The surface this binder covered ran from an exposed strand, across neighbouring helices, to a charged loop. It belonged to human BTB/POZ domain-containing protein 19, or BTBD19, and the design was an 81-residue minibinder. All structures and binding outcomes here were computed, not measured.

The target sequence was: MEPLGLVVHGKAEPFSAALRSLVNNPRYSDVCFVVGQERQEVFAHRCLLACRCNFFQRLLGTEPGPGVPSPVVLSTVPTEAFLAVLEFLYTNSVKLYRHSVLEVLTAAVEYGLEELRELCLQFVVKVLDVDLVCEALQVAVTFGLGQLQERCVAFIEAHSQEALRTRGFLELSAAALLPLLRSDKLCVDEAELVRAARSWARVGAAVLERPVAEVAAPVVKELRLALLAPAELSALEEQNRQEPLIPVEQIVEAWKCHALRRGDEARGAPCRRRRGTLPREHHRFLDLSFK

The starting binder was: SKIVFIRIWAWRHSPELIIRYAWEEAREYAEDGYEVWIFIYGGTEEELRRIFEALKELLEKAGLKVRIEIKDGTIWIEARE

The predicted pose of the binder on its target:
Amino acid sequence: MEPLGLVVHGKAEPFSAALRSLVNNPRYSDVCFVVGQERQEVFAHRCLLACRCNFFQRLLGTEPGPGVPSPVVLSTVPTEAFLAVLEFLYTNSVKLYRHSVLEVLTAAVEYGLEELRELCLQFVVKVLDVDLVCEALQVAVTFGLGQLQERCVAFIEAHSQEALRTRGFLELSAAALLPLLRSDKLCVDEAELVRAARSWARVGAAVLERPVAEVAAPVVKELRLALLAPAELSALEEQNRQEPLIPVEQIVEAWKCHALRRGDEARGAPCRRRRGTLPREHHRFLDLSFK
Amino acid sequence: SKIVFIRIWAWRHSPELIIRYAWEEAREYAEDGYEVWIFIYGGTEEELRRIFEALKELLEKAGLKVRIEIKDGTIWIEARE
Repeated sequence: MEPLGLVVHGKAEPFSAALRSLVNNPRYSDVCFVVGQERQEVFAHRCLLACRCNFFQRLLGTEPGPGVPSPVVLSTVPTEAFLAVLEFLYTNSVKLYRHSVLEVLTAAVEYGLEELRELCLQFVVKVLDVDLVCEALQVAVTFGLGQLQERCVAFIEAHSQEALRTRGFLELSAAALLPLLRSDKLCVDEAELVRAARSWARVGAAVLERPVAEVAAPVVKELRLALLAPAELSALEEQNRQEPLIPVEQIVEAWKCHALRRGDEARGAPCRRRRGTLPREHHRFLDLSFK
Repeated sequence: SKIVFIRIWAWRHSPELIIRYAWEEAREYAEDGYEVWIFIYGGTEEELRRIFEALKELLEKAGLKVRIEIKDGTIWIEARE
């Protein structure tokens, strides 16, 4: 029969405070991180990192060398986000802020910190607003964070016109933009959506050093050109001559829909009006579904 | 040992720029004695395959010991002298 024992506990706050005092503290440190583009030095303790994080266990290796802490360069993580990760690893708690939470979330995903990831996700949802939502969507799509992606898409659907005008929208990848353009719930007039897509493609063209049309190619089929008024289609044709965005074949299919008075969802040129937008006069000549 | 961890967002750069940047960083840090870890996120399948093939060839020709893989839309590179 094993001896009877009792687990007893000291006070948690003094224990946590002692460990917090070691965050970025060169005392007893045996690793030095060089963090971010400013190459900020951050001191850390291998035993705490390795026991709390398999990523750091692998990154830091087996035995520490004697003497000087070994440098580890983390070229793109901001110092504030990295310090938040360290605080969580040392104390099992961390204060999160709206301005840095997406970078902390990114680091949590990269380092395999499942609990910190979930805590960051809960916080992002709480502080989500028009100015954050597109950047959050991009993180969600990049790392396959399905629940966050659904929340971001729903938020954008409820605040469509405002969200499309943000810097975060202009910086979305094509993969992150596609769920938005596919959504029947995106409450934006189609002419405005075409303009937003052109603005998005211009930013991507400058960044990627590619023609606007090449940047837009992955997403333009999701634009519902049959919903444009004939005058709007004519204006689009003129804009397309000056700055190609949409293949001429897609514009022709929209004209065919008007001329033949039919919708054709099977061709990837849907005629469905986006939910919450008002019917326009030219829609009465199309075979429109309100689903 | 010395380690450098580099993140690249593939949708923010052309494949040609990504290939050049990743190759130059890997070579430069490896020459300084670093083990180089590079993660390239978020490109299209075609773009990632193009980047993968080019970097595999360039890094191996440079005489580096290279491990390079594509998993879950991400290119993973470990390189050293």

At the start, the binder's first strand paired with the target's exposed strand, I3 and F5 making backbone hydrogen bonds to target P71, V73 and S75. Binder R7 formed salt bridges with target E103 and E110, while binder W9 and Y41 rested against target T142 and F143. Each variant was built on the best design so far, our baseline, and judged against it.

In the model, the first swaps, S14T, L17M and D32E, rendered the binder slightly less sticky toward the target. In a binder loop, T14 settled against target L208 and R210, which serine had only grazed. On the first helix, M17 reached target E209, where leucine had no steady partner, while position 32 stayed out of contact. The added contacts did not explain the dip, and the baseline stood.

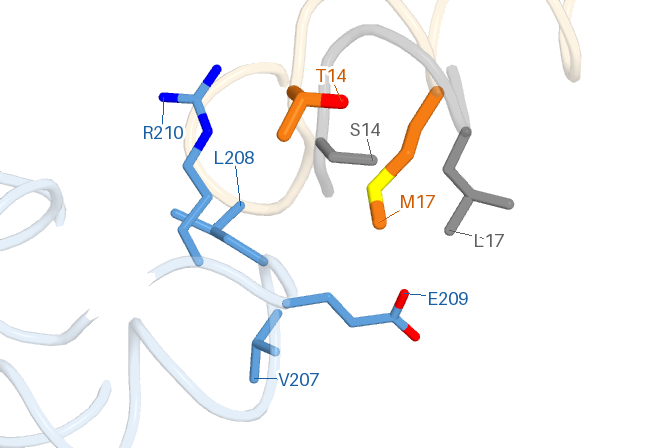
S14T and L17M are shown near target V207, L208, E209 and R210, with old side chains gray, new ones orange and target residues blue. Dashes in these pictures mark polar contacts in a single prediction; the text goes by what most predictions agree on, which may be fewer bonds.

Here was the prediction for I3W, R7T and W11Q: binding was down. The binder took a different pose. On its first strand, W3 lay against target E63, P64 and S70, abandoning isoleucine's pairing, and T7 paired with target V73, without arginine's salt bridges. In the following loop, Q11 kept little of tryptophan's packing. Together, these swaps apparently upset the strand's alignment, and none was kept.

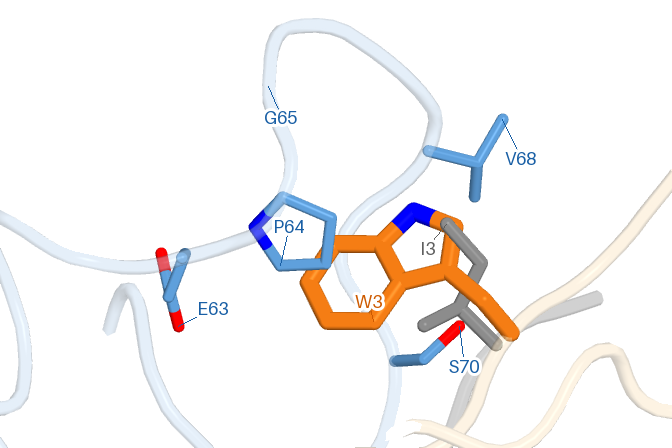
I3W is shown with target E63, P64, G65, V68 and S70, the old binder overlaid on the new pose.

The L17K, D32E and W76D variant was predicted to be a weaker binder than the baseline. Binder K17 gained a salt bridge to target E209, while position 32 and position 76, on the fourth strand, had no steady contact before or after. The contacts left the loss unexplained, and the starting design stayed.

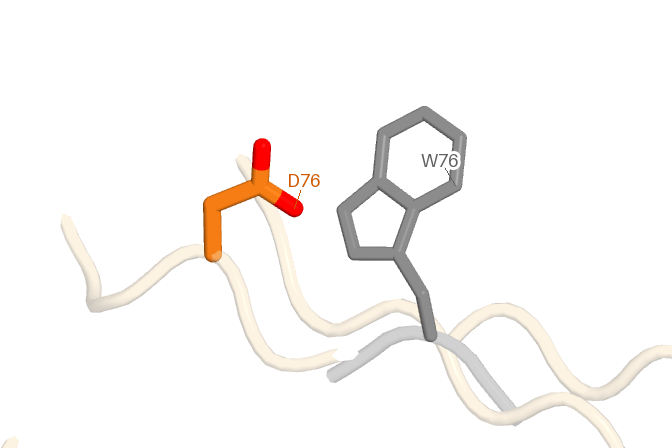
W76D is shown with the old binder overlaid on the new pose and no target residue near enough to draw.

Honestly, the L17R, D32E, T74Y and W76E variant looked like a slight improvement in predicted binding. Binder R17 formed a salt bridge with target E209, and E76 brushed target R58, where neither old residue had steady contact. Binder E32 and Y74 found no partner, and R7 lost its bridge to target E103. Better charge matching may have helped, though no swap was isolated. All four entered the baseline.

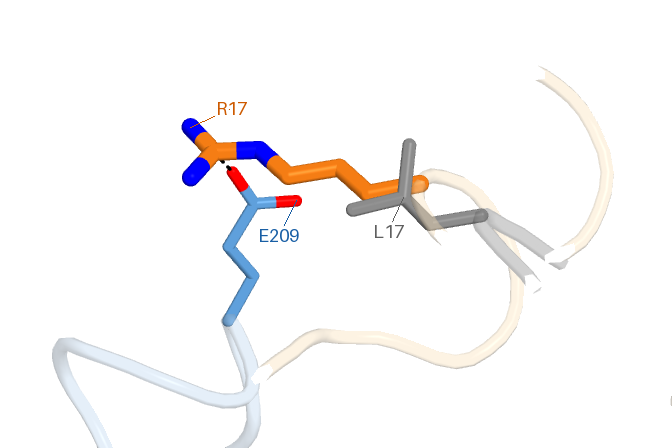
L17R is shown with target E209.

Following R12Y, Y74R and E76W, the modelled complex showed severely impaired binding. Binder loop position 12 still only skimmed the target. R74 gained a hydrogen bond to the backbone of target F143, and W76 leaned on target R58, but binder K2 and I3 lost their hold on target P71. That loss, or removing a negative charge near target R58, may have outweighed the gains. The variant was dropped.

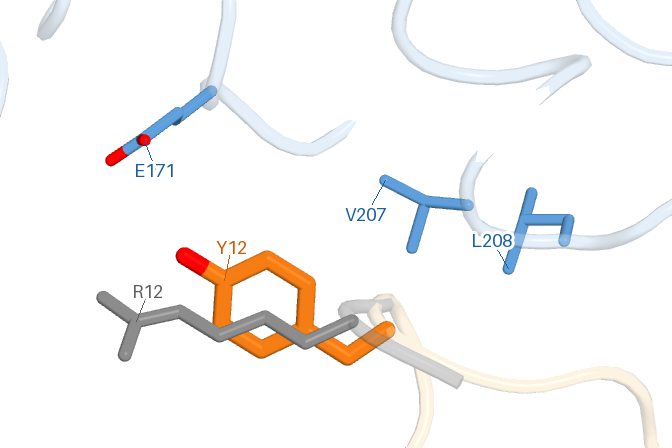
R12Y is shown with target E171, V207 and L208.

By prediction, W11H left the binder about as sticky as before. Histidine kept tryptophan's packing against target Q138 and S173 but lost T142, while binder R7 regained its bridge to target E103. The larger ring seemed dispensable, though W11 stayed in the baseline.

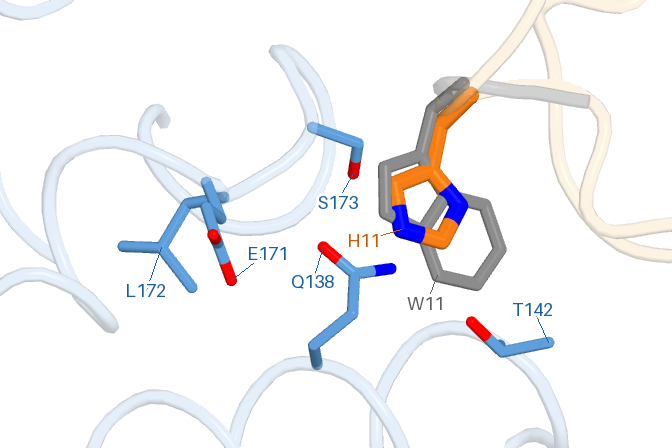
W11H is shown with target Q138, T142, E171, L172 and S173.

For F39R, the computed call was that binding went up. On the binder's second strand, phenylalanine had made no steady contact, whereas the long arginine donated a hydrogen bond to the backbone of target E110. Binder W37 also gained packing against target F55, binder E78 a salt bridge to target R58, and binder R7 a backbone hydrogen bond to target T76. This lone swap plausibly worked by bringing a positive donor to an acidic patch, and it was carried forward.

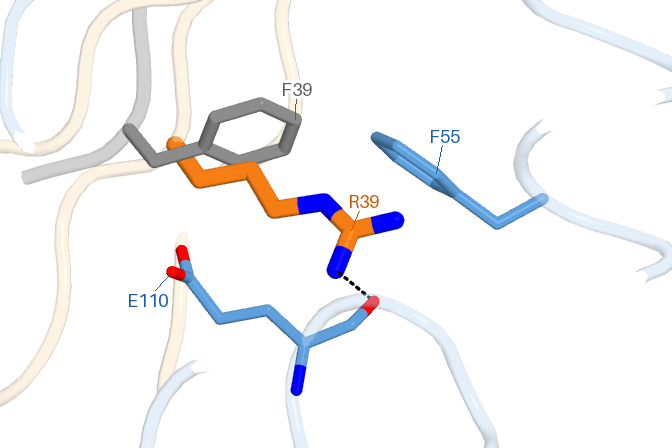
F39R is shown with target F55 and E110.

The R7M, Y74T and E76W variant was modelled as a far weaker binder than the baseline. Binder M7 preserved the packing against target T76 and E110 but, being neutral, lost the salt bridge to E110. W76 lost the bridge that binder E76 now made with target R58, and position 74 remained out of contact. The missing charge pairs were a likely cause, though their shares could not be separated. The baseline held.

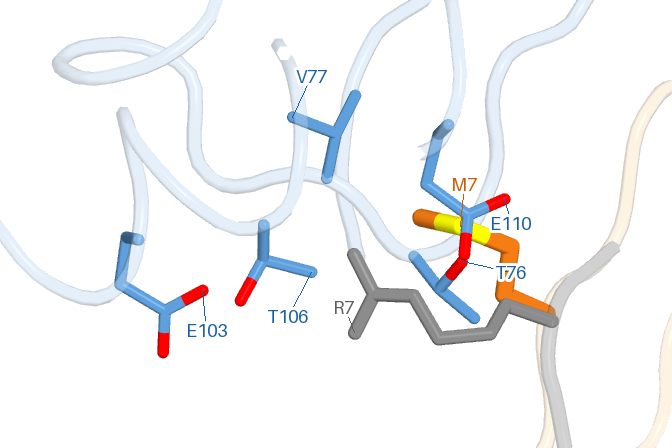
R7M is shown with target T76, V77, E103, T106 and E110.

Frankly, the K2T and L59F variant looked like a wash in the prediction. Near the binder's tip, T2 lay against target S70 and V72, where lysine had touched P71, and binder I3 lost its backbone bond to that proline. Binder position 59, on the second helix, had no steady contact either way. Contacts seemed merely to be traded, and neither swap was retained.

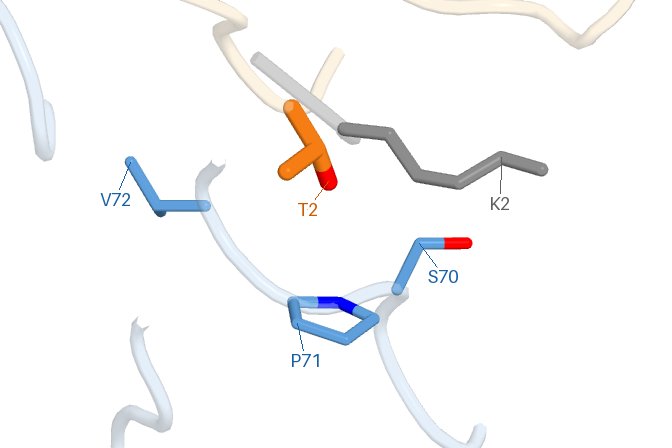
K2T is shown with target S70, P71 and V72.

After H13M, the complex showed essentially unchanged predicted binding. Histidine and methionine alike only grazed target L208, so this binder loop position probably contributed little. H13 stayed.

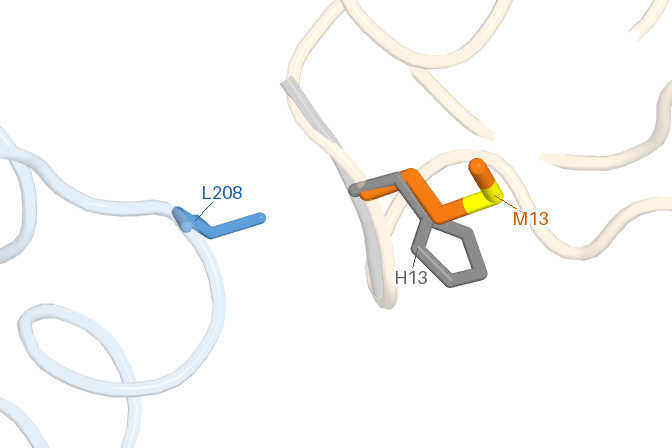
H13M is shown with target L208.

As computed, R12K made the binder neither noticeably more nor less sticky. Lysine kept the positive charge and the glancing contact with target V207 and L208, which fitted a peripheral role. The baseline did not change.

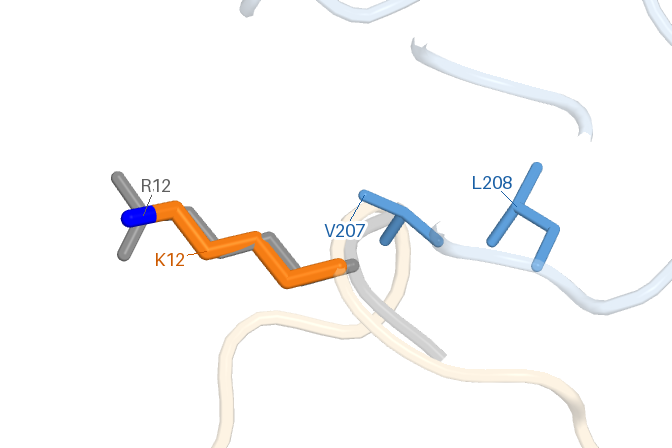
R12K is shown with target V207 and L208.

Here was the call for K2T, R12K and E45P: predicted binding was up. Binder T2 again exchanged target P71 for S70 and V72, K12 stayed peripheral, and binder S14 and Y29 gained packing against target L208 and V73, respectively. Position 45 had no steady contact as either residue. Proline might have steadied the beginning of the binder's second helix, but it was never tested alone, and the contacts did not settle the cause. All three swaps joined the baseline.

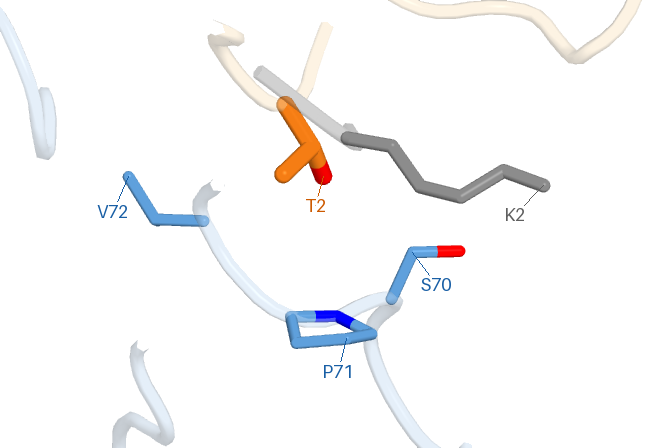
K2T is shown beside target S70, P71 and V72.

The R7N variant was expected to be a weaker binder than this baseline. Asparagine kept the contacts with target T76 but offered target E110 a hydrogen bond in place of a salt bridge, and binder W9 lost its packing against target T142. This single swap suggested that arginine's charge and reach mattered, and R7 remained.

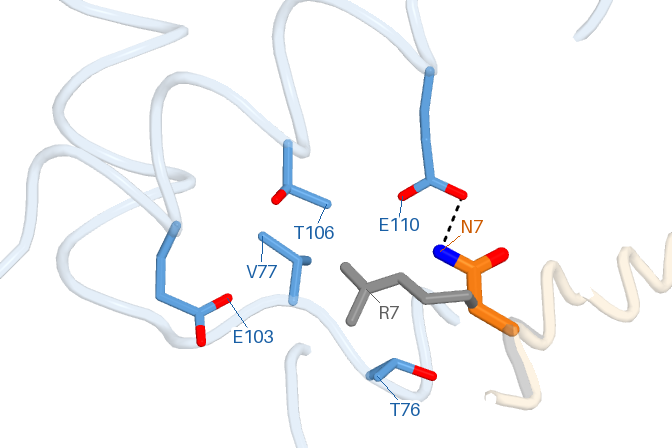
R7N is shown with target T76, V77, E103, T106 and E110.

Honestly, the W11G variant looked like a wash in the model. Glycine gave up the packing against target Q138, T142 and S173 and merely brushed V207 and L208. Binder R7 recovered its bridge to target E103, as it had with histidine here, perhaps compensating. The swap was not kept.

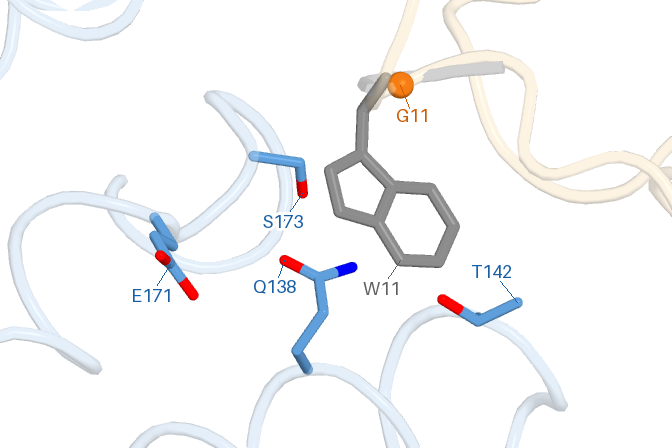
W11G is shown with target Q138, T142, E171 and S173.

The best design therefore carried K2T, R12K, L17R, D32E, F39R, E45P, T74Y and W76E. It was predicted to bind far better than the start, with a confidently modelled interface.

Its sequence was: STIVFIRIWAWKHSPERIIRYAWEEAREYAEEGYEVWIRIYGGTPEELRRIFEALKELLEKAGLKVRIEIKDGYIEIEARE

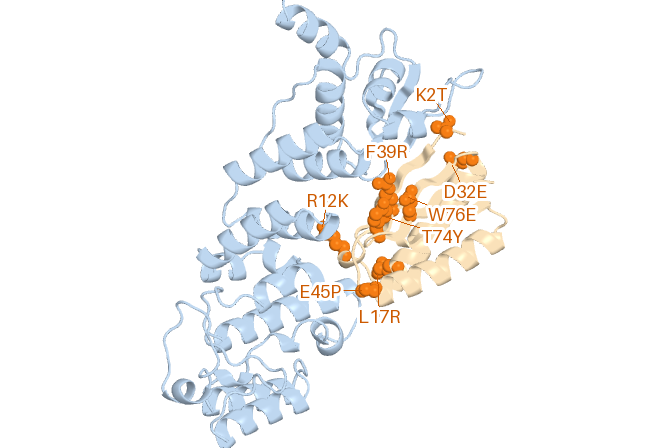
The whole final complex is shown with the target pale blue, the binder pale orange and side chains that differ from the start as orange spheres.

So what did this target want? The predictions favored a binder strand paired through I3 and F5 with target V73 and S75, supported by aromatic side chains: binder F5 and W37 against target F55, and binder W9 and Y41 against target T142 and F143. Those aromatics were never swapped, so their case rested on contacts alone. The clearest evidence favored arginine at binder positions 7 and 39, both reaching target E110.

More tentatively, the predictions favored binder R17 opposite target E209, glutamates at binder positions 76 and 78 near target R58, and binder T2, K12 and P45 as a group. Binder positions 11 to 13 tolerated every single swap tried. The changes to avoid were neutral replacements for binder R7, combinations that shifted the strand pairing, and probably a return to tryptophan at binder position 76, which featured in both large predicted losses, though always alongside other swaps.